Mutating a nanobody against 3-hydroxylacyl-ACP dehydratase

The target was 3-hydroxylacyl-ACP dehydratase from Pseudomonadota.

Target sequence: MCLLDMVELWSKSEIVCRTSSHRFPDNPLRANGALGIGNGIEYAAQAMAVHGALLADQDETPAVGYLTSVRDVHWQRTRLDDISSDLTIRAERISGNNINILYNFAVLAEGATLLTGRASVMLNTENL

Starting nanobody, numbered sequentially along the chain: QVQLVESGGGLVQPGGSLRLSCAASGFTSSIIATGWYRQAPGKQRELVARFVRGGITNYADSVKGRFTISGDNAKNTVYLQMNSLKPEDTAVYYCNALSLSADGPYSVYRYWGQGTQVTVSS

The predicted pose of the binder on its target:
């Protein structure tokens, strides 16, 4: 399931997405009727995948991405499903090459930071 | 099963206009971006215009101000209005769709149409 509703902006170094899917009762990430804050990492991972695909401006095969590490995770809430406004998902590329990419990510609502962290992504492109 | 169907190609004189359409069907996952690529003989396929979910558009420098992409997310249809056509715009134009699969580890798939010929010639 695509958790993201839209791309608000993107550039070489960042992507910003918006979503309302955290409020959907049938969201597949819910456990016991709630969407825990840790699922914000899943939202960020999808934003990073979209960013990588948009940056890959060529017509070759799609890149398969792996989230290889997540670190420095901080949060201000325990759950997402009770937030009435849309979520903003931001991912900023810090460093990397065409194979290994480091991102800062954030999940926000109404300008307030709910979750932040740093993630490493490895792309399964032709390994050269 | 996924289908992208292009229409609107043809022969036109320099300075003329064409409108390409691409109808997408059979997608079970979210379409993130749709767009147009072109390939002239002896050249690599290149991005012409992209319509990103949410309304963002991107254009190749060579077509900015002459081409306009638009889309209707509800109909999974993308249009390319091509004005002030030049001989260097001659190419096969391919519709493309970018779809996100939530399969871990987050695969992104590209789908292609069969192409429609645009020829700009006196």
């Amino acid at each position: 399931m695509c958790l993201l509703d839209m791309v608000e902006l993107w550039s070489k170094s960042e992507i910003v997405c918006r979503t309302s899917s955290h409020r959907f009762p049938d969201n597949p990430l819910r456990a016991n009727g709630a969407l825990g804050i840790g699922n914000g990492i899943e939202y960020a991972a999808q934003a990073m995948a979209v960013h990588g695909a948009l940056l890959a401006d060529q017509d070759e095969t799609p890149a398969v991405g792996y989230l290889t590490s997540v670190r420095d995770v901080h949060w201000q809430r325990t759950r997402l499903d009770d937030i009435s406004s849309d979520l903003t998902i931001r991912a900023e590329r810090i460093s990397g090459n065409n194979i290994n990419i480091l991102y800062n990510f954030a999940v926000l609502a109404e300008g307030a930071t709910l979750l932040t962290g740093r993630a490493s992504v490895m792309l399964n492109t032709e390994n050269l | 099963q996924v289908q992208l169907v292009e229409s609107g190609g043809g022969l036109v004189q320099p300075g003329g206009s064409l409108r390409l359409s691409c109808a997408a069907s059979g997608f079970t996952s979210s379409i993130i971006a749709t767009g147009w690529y072109r390939q002239a003989p002896g050249k690599q396929r290149e991005l012409v215009a992209r319509f990103v979910r949410g309304g963002i558009t991107n254009y190749a420098d060579s077509v900015k101000g002459r081409f306009t992409i638009s889309g209707d997310n509800a109909k999974n249809t993308v249009y390319l209005q091509m004005n002030s056509l030049k001989p260097e715009d001659t190419a096969v134009y391919y519709c493309n769709a970018l779809s996100l699969s939530a399969d871990g580890p987050y695969s992104v798939y590209r789908y292609w149409g069969q192409g429609t010929q645009v020829t700009v010639s006196s």

All structures and changes in binding described here were computed, and none was measured.

1. The first mutant combined V52D in CDR2 with V108I in CDR3. V52 had rested against the target's V7 and L54, and V108 against its A49 and A53. The pair was predicted to be severely damaging compared with the starting design. No reliable binding pose emerged, plausibly because aspartate put a charge among hydrophobic side chains.

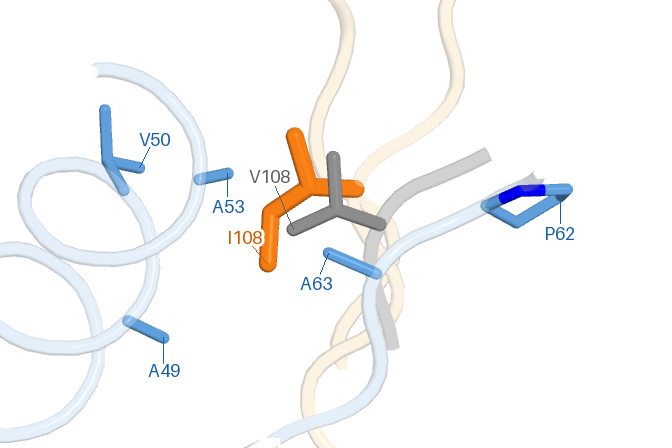
V108I near the target's A49, V50 and A53, with the old side chain gray, the new one orange and target residues blue. These views use one predicted model apiece and draw its polar contacts as dashes; a bond that most other predictions lack is treated as absent in the text.

2. Next came I32V in CDR1 and G54R in CDR2. I32 had contacted the target's V50, while G54 grazed its M6 and V7. This mutant scored far below the starting design and could not be placed with confidence. Arginine may have been too large for a site occupied by glycine, though the shorter valine could have contributed.

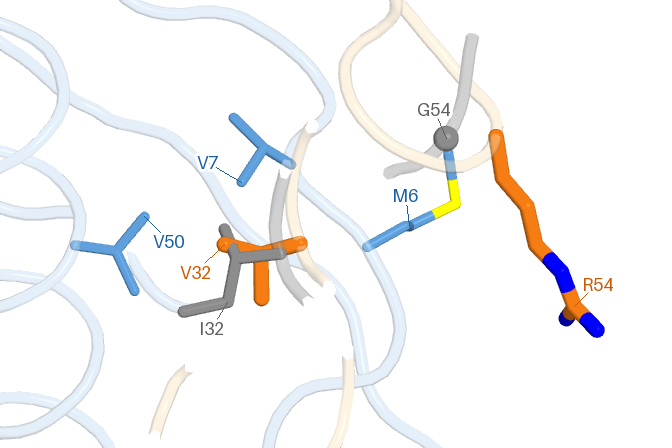
G54R and I32V beside the target's M6, V7 and V50.

3. V52I was paired with S107N in CDR3. V52 had lain against the target's V7 and L54, and S107 just reached its V64. The mutations were predicted to be tolerated, with essentially no change, and the starting design remained the running best. I52 added the target's W10 to its neighbors and N107 settled against V64, but the extra contact brought no evident benefit.

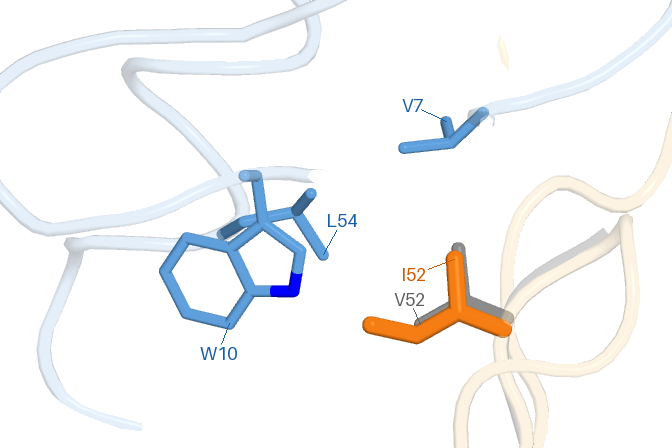
V52I with the target's V7, W10 and L54.

4. A33S in CDR1 accompanied R53W in CDR2. A33 had brushed the target's L54, while R53 lay against its D5 and hydrogen-bonded to the backbone of D5 and V7. The mutant was expected to be a weaker binder. S33 still brushed L54, and W53 kept both bonds while spreading onto the target's C2 and L4, but the binder's L100 lost C2. Tryptophan may have crowded that corner, or a positive charge may have been missed beside the acidic D5.

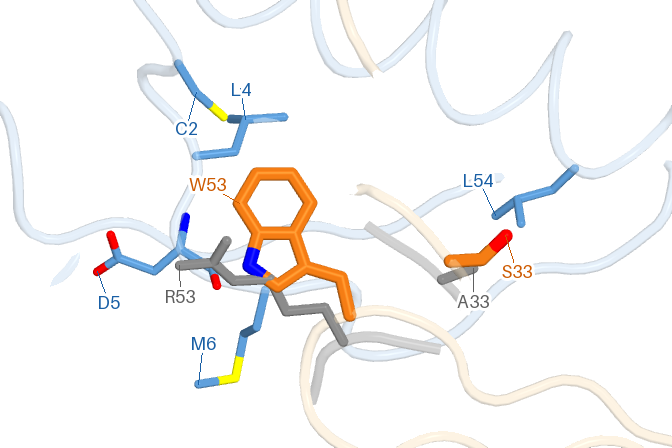
R53W and A33S among the target's C2, L4, D5 and L54.

5. This mutant carried R53N, I56F in CDR2 and L100V in CDR3. R53 had bonded to the target's D5 and V7, I56 had covered its strand from V7 to W10, and L100 had touched its C2 and Q46. It scored far below the running best. With three contact sites altered and no dependable pose, the cause could not be assigned.

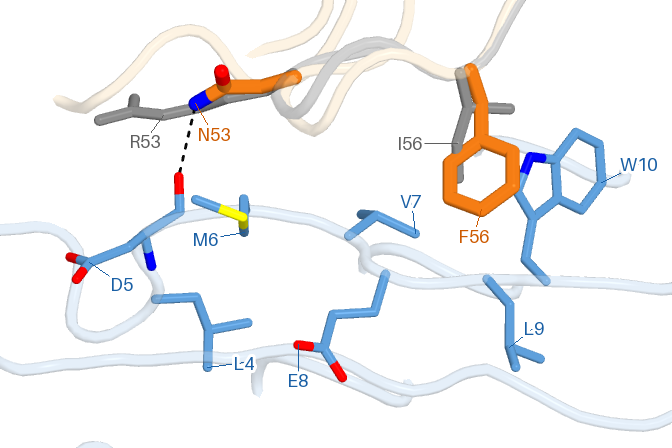
I56F and R53N along the target's residues L4 to W10.

6. V52I returned alongside I56L and S107A. The old residues had contacted the target's V7 and L54, its V7 to W10 strand and, faintly, its V64, respectively. The combination was predicted to be advantageous, and all three mutations entered the running best. I52 gained W10, L56 gave up W10 but kept V7 to L9, and A107 met V64. The binder's R53 also gained a hydrogen bond to the target's L4 backbone. Since V52I had appeared in the neutral third mutant, the gain probably needed L56, A107 or both.

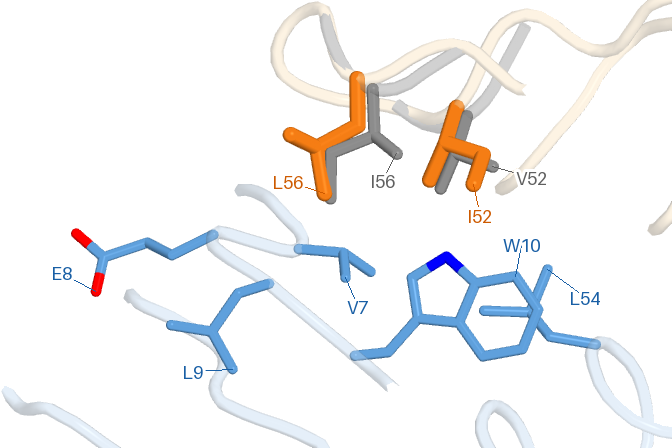
I56L and V52I against the target's V7 to W10 and L54.

7. R50G in CDR2 was combined with R110F in CDR3. In the running best, R50 only skimmed the target's W10 and L54, and R110 hydrogen-bonded to its A53 backbone. A large loss of binding was predicted, and no convincing pose was found. Phenylalanine cannot donate that side-chain bond, and removing two positive charges near the target's acidic D57 and D59 may also have hurt.

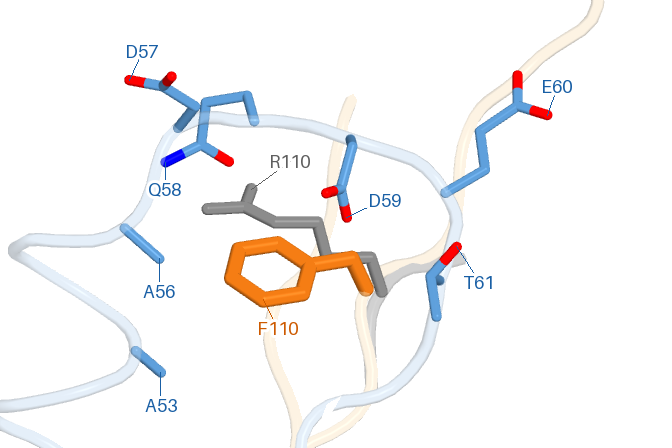
R110F near the target's A53 and its A56 to T61 loop.

8. S29I in CDR1 joined L56V and R110L. S29 had grazed the target's C2, L56 had lined its V7 to L9, and R110 had bonded to its A53 backbone. This mutant was expected to be a much weaker binder, and its position on the target was unresolved. Like the previous one, it made position 110 hydrophobic, which suggested a need for arginine without isolating it.

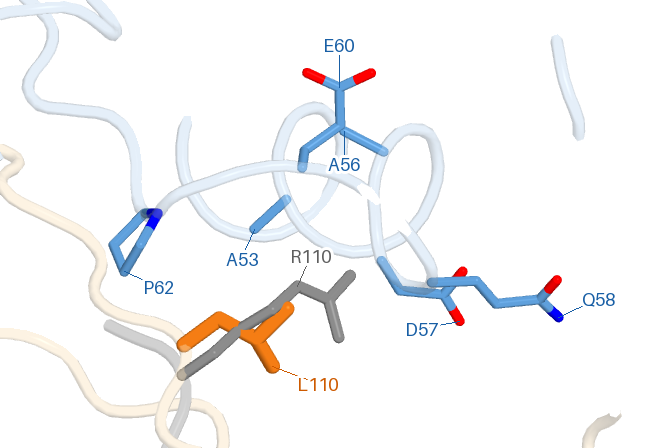
R110L near the target's A53, A56 and D57.

9. I32V, L56I and V108I were made together. I32 had touched the target's V50, L56 its V7 to L9, and V108 its A49 and A53. The mutant scored below the running best. V32 now hardly reached V50, I108 picked up that residue, and I56 kept the same neighbors as leucine. The looser fit at 32 or the altered branching at 56 may have been responsible.

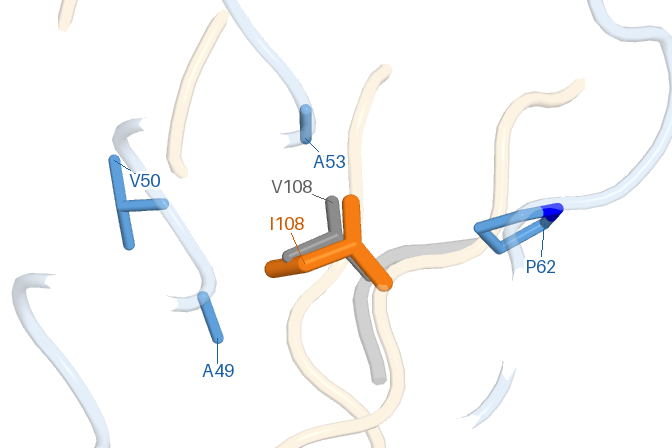
V108I facing the target's A49, V50 and A53.

10. The mutations here were S30D in CDR1, G54E and L56N. S30 and G54 had lightly touched the target's C2 and M6, respectively, and L56 had lain along its V7 to L9. The set was predicted to be highly damaging and gave no trustworthy pose. Two new negative charges near the target's D5 and E8 may have been repelled, and asparagine removed a hydrophobic surface. Both mutants lacking G54 had fared badly, so that site may need glycine's small size or flexibility.

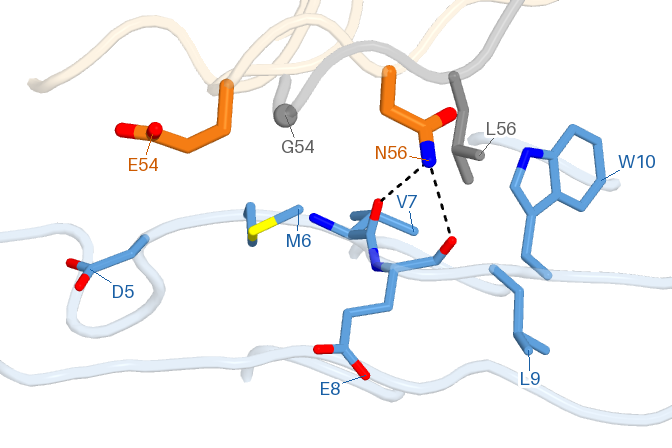
L56N and G54E alongside the target's D5 to W10.

11. L56I was tried with N58H, also in CDR2. L56 had covered the target's V7 to L9, and N58 had brushed its W10. Weaker binding was predicted. I56 kept those contacts, but H58 made no lasting ones, and the binder's R53 lost its bond to the target's L4. A small shift of CDR2 could explain this.

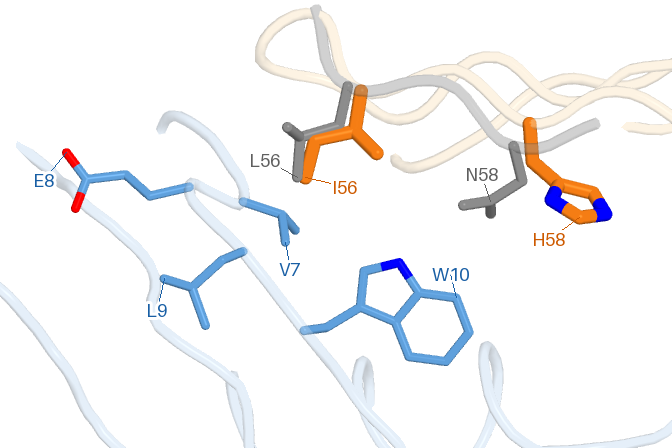
L56I and N58H near the target's V7 to W10.

12. L56I was then paired with Y106F in CDR3. L56 had spanned the target's V7 to L9, while Y106 touched its E42 and A45 and hydrogen-bonded to E42 and the G65 backbone. This mutant also scored below the running best. F106 kept A45 and G65 and reached the target's A49, Y66, L67 and V121, but without a hydroxyl it lost the E42 bond. I56 retained only V7, and the binder's R53 and P105 lost the target's L4 and V64, respectively. The hydroxyl may have mattered, but all three L56I mutants had lost ground, so Y106F could not be singled out.

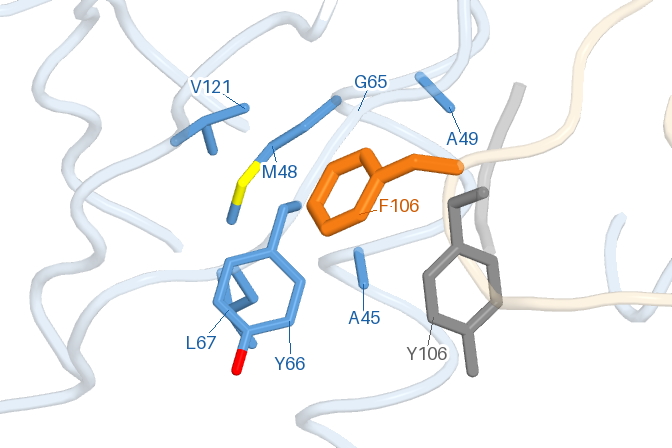
Y106F among the target's A45, A49, G65, Y66, L67 and V121.

13. I32V was combined with L100F. I32 had rested on the target's V50, and L100 on its C2 and Q46. The pair was predicted to be tolerated, scoring about level with the running best, and was not carried forward. V32 held V50, and F100 added V50 to leucine's contacts. The binder's Y37 and R50 gained bonds to the target's D57, and its L98 reached L54. However, its P105 left the target's V64 and Y66, and its Y106 lost the G65 bond, so gains and losses may have canceled.

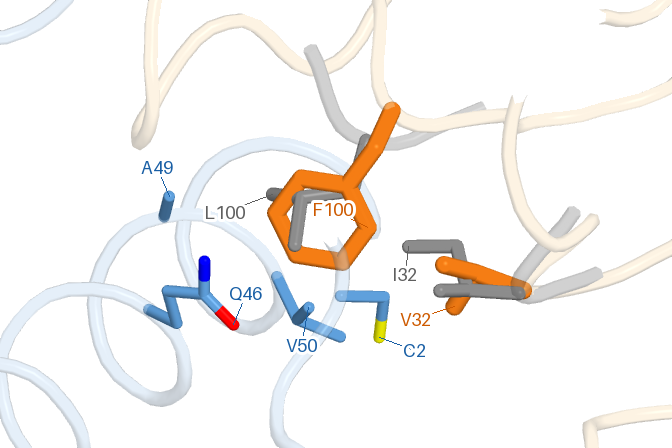
L100F and I32V around the target's C2, Q46 and V50.

14. This mutant brought together S29V, N58L and, in CDR3, Y109K. S29 and N58 had just reached the target's C2 and W10, respectively, and Y109 had leaned on its P62. It was expected to be a weaker binder. L58 still skimmed W10, but V29 and K109 had no steady partners, and the binder's R53 and A107 lost the target's L4 and V64. Aromatic rings pair well with proline, so losing the tyrosine was a plausible cause.

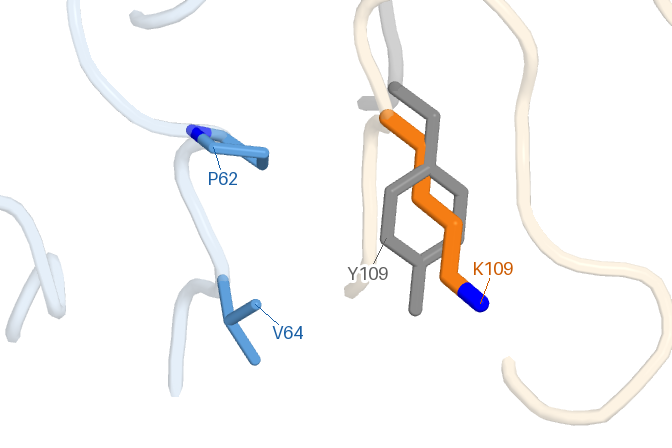
Y109K next to the target's P62 and V64.

15. L100F was paired with V108I. L100 had contacted the target's C2 and Q46, and V108 its A49 and A53. The mutant scored above the running best and replaced it. Both new side chains kept the old contacts and added the target's V50. The binder's P105 exchanged contacts with the target's V64 and Y66 for a backbone hydrogen bond to Q46, its Y106 settled against G65, and its I52 lost L54. Fuller hydrophobic coverage of the helix around V50 probably helped, although neither mutation was tested alone.

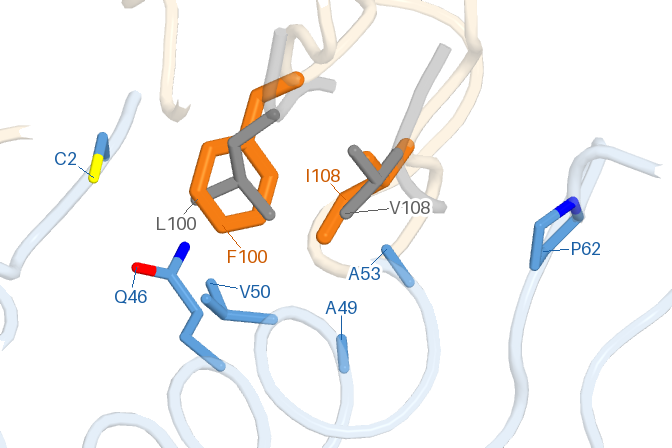
V108I and L100F over the target's C2, Q46, A49, V50 and A53.

The best design overall carried V52I, I56L, L100F, S107A and V108I. It was predicted to bind far better than the starting design, with moderate confidence in the modelled interface.

Final sequence: QVQLVESGGGLVQPGGSLRLSCAASGFTSSIIATGWYRQAPGKQRELVARFIRGGLTNYADSVKGRFTISGDNAKNTVYLQMNSLKPEDTAVYYCNALSFSADGPYAIYRYWGQGTQVTVSS

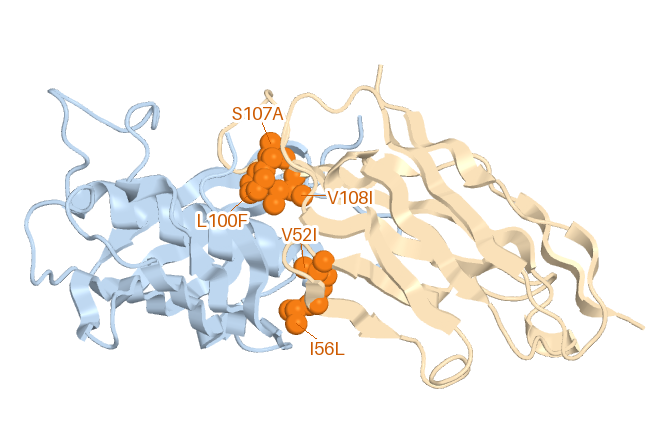
The final complex, with the target pale blue, the binder pale orange and side chains that differ from the start as orange spheres.

For this target, the predictions favored generous hydrophobic cover of the helix from Q46 to L54, supplied by the binder's I32, L98, F100 and I108. Along the target's L4 to W10 stretch, they favored the binder's I52 and L56 for packing, R53 for hydrogen bonds and a glycine at 54. The binder's Y106 offered a hydroxyl to the target's E42, Y109 a ring to P62, and R110 a hydrogen bond to the A53 backbone, while the small A107 was part of an improving set. The target's acidic D57 and D59 were met by the binder's Y37, R50 and R45.

The predictions argued against charge at binder positions 52 and 54, against replacing L56, against giving up the arginines at 50, 53 and 110, and against losing either tyrosine at 106 or 109. Every mutant changed several residues, so these preferences remain inferences from combinations.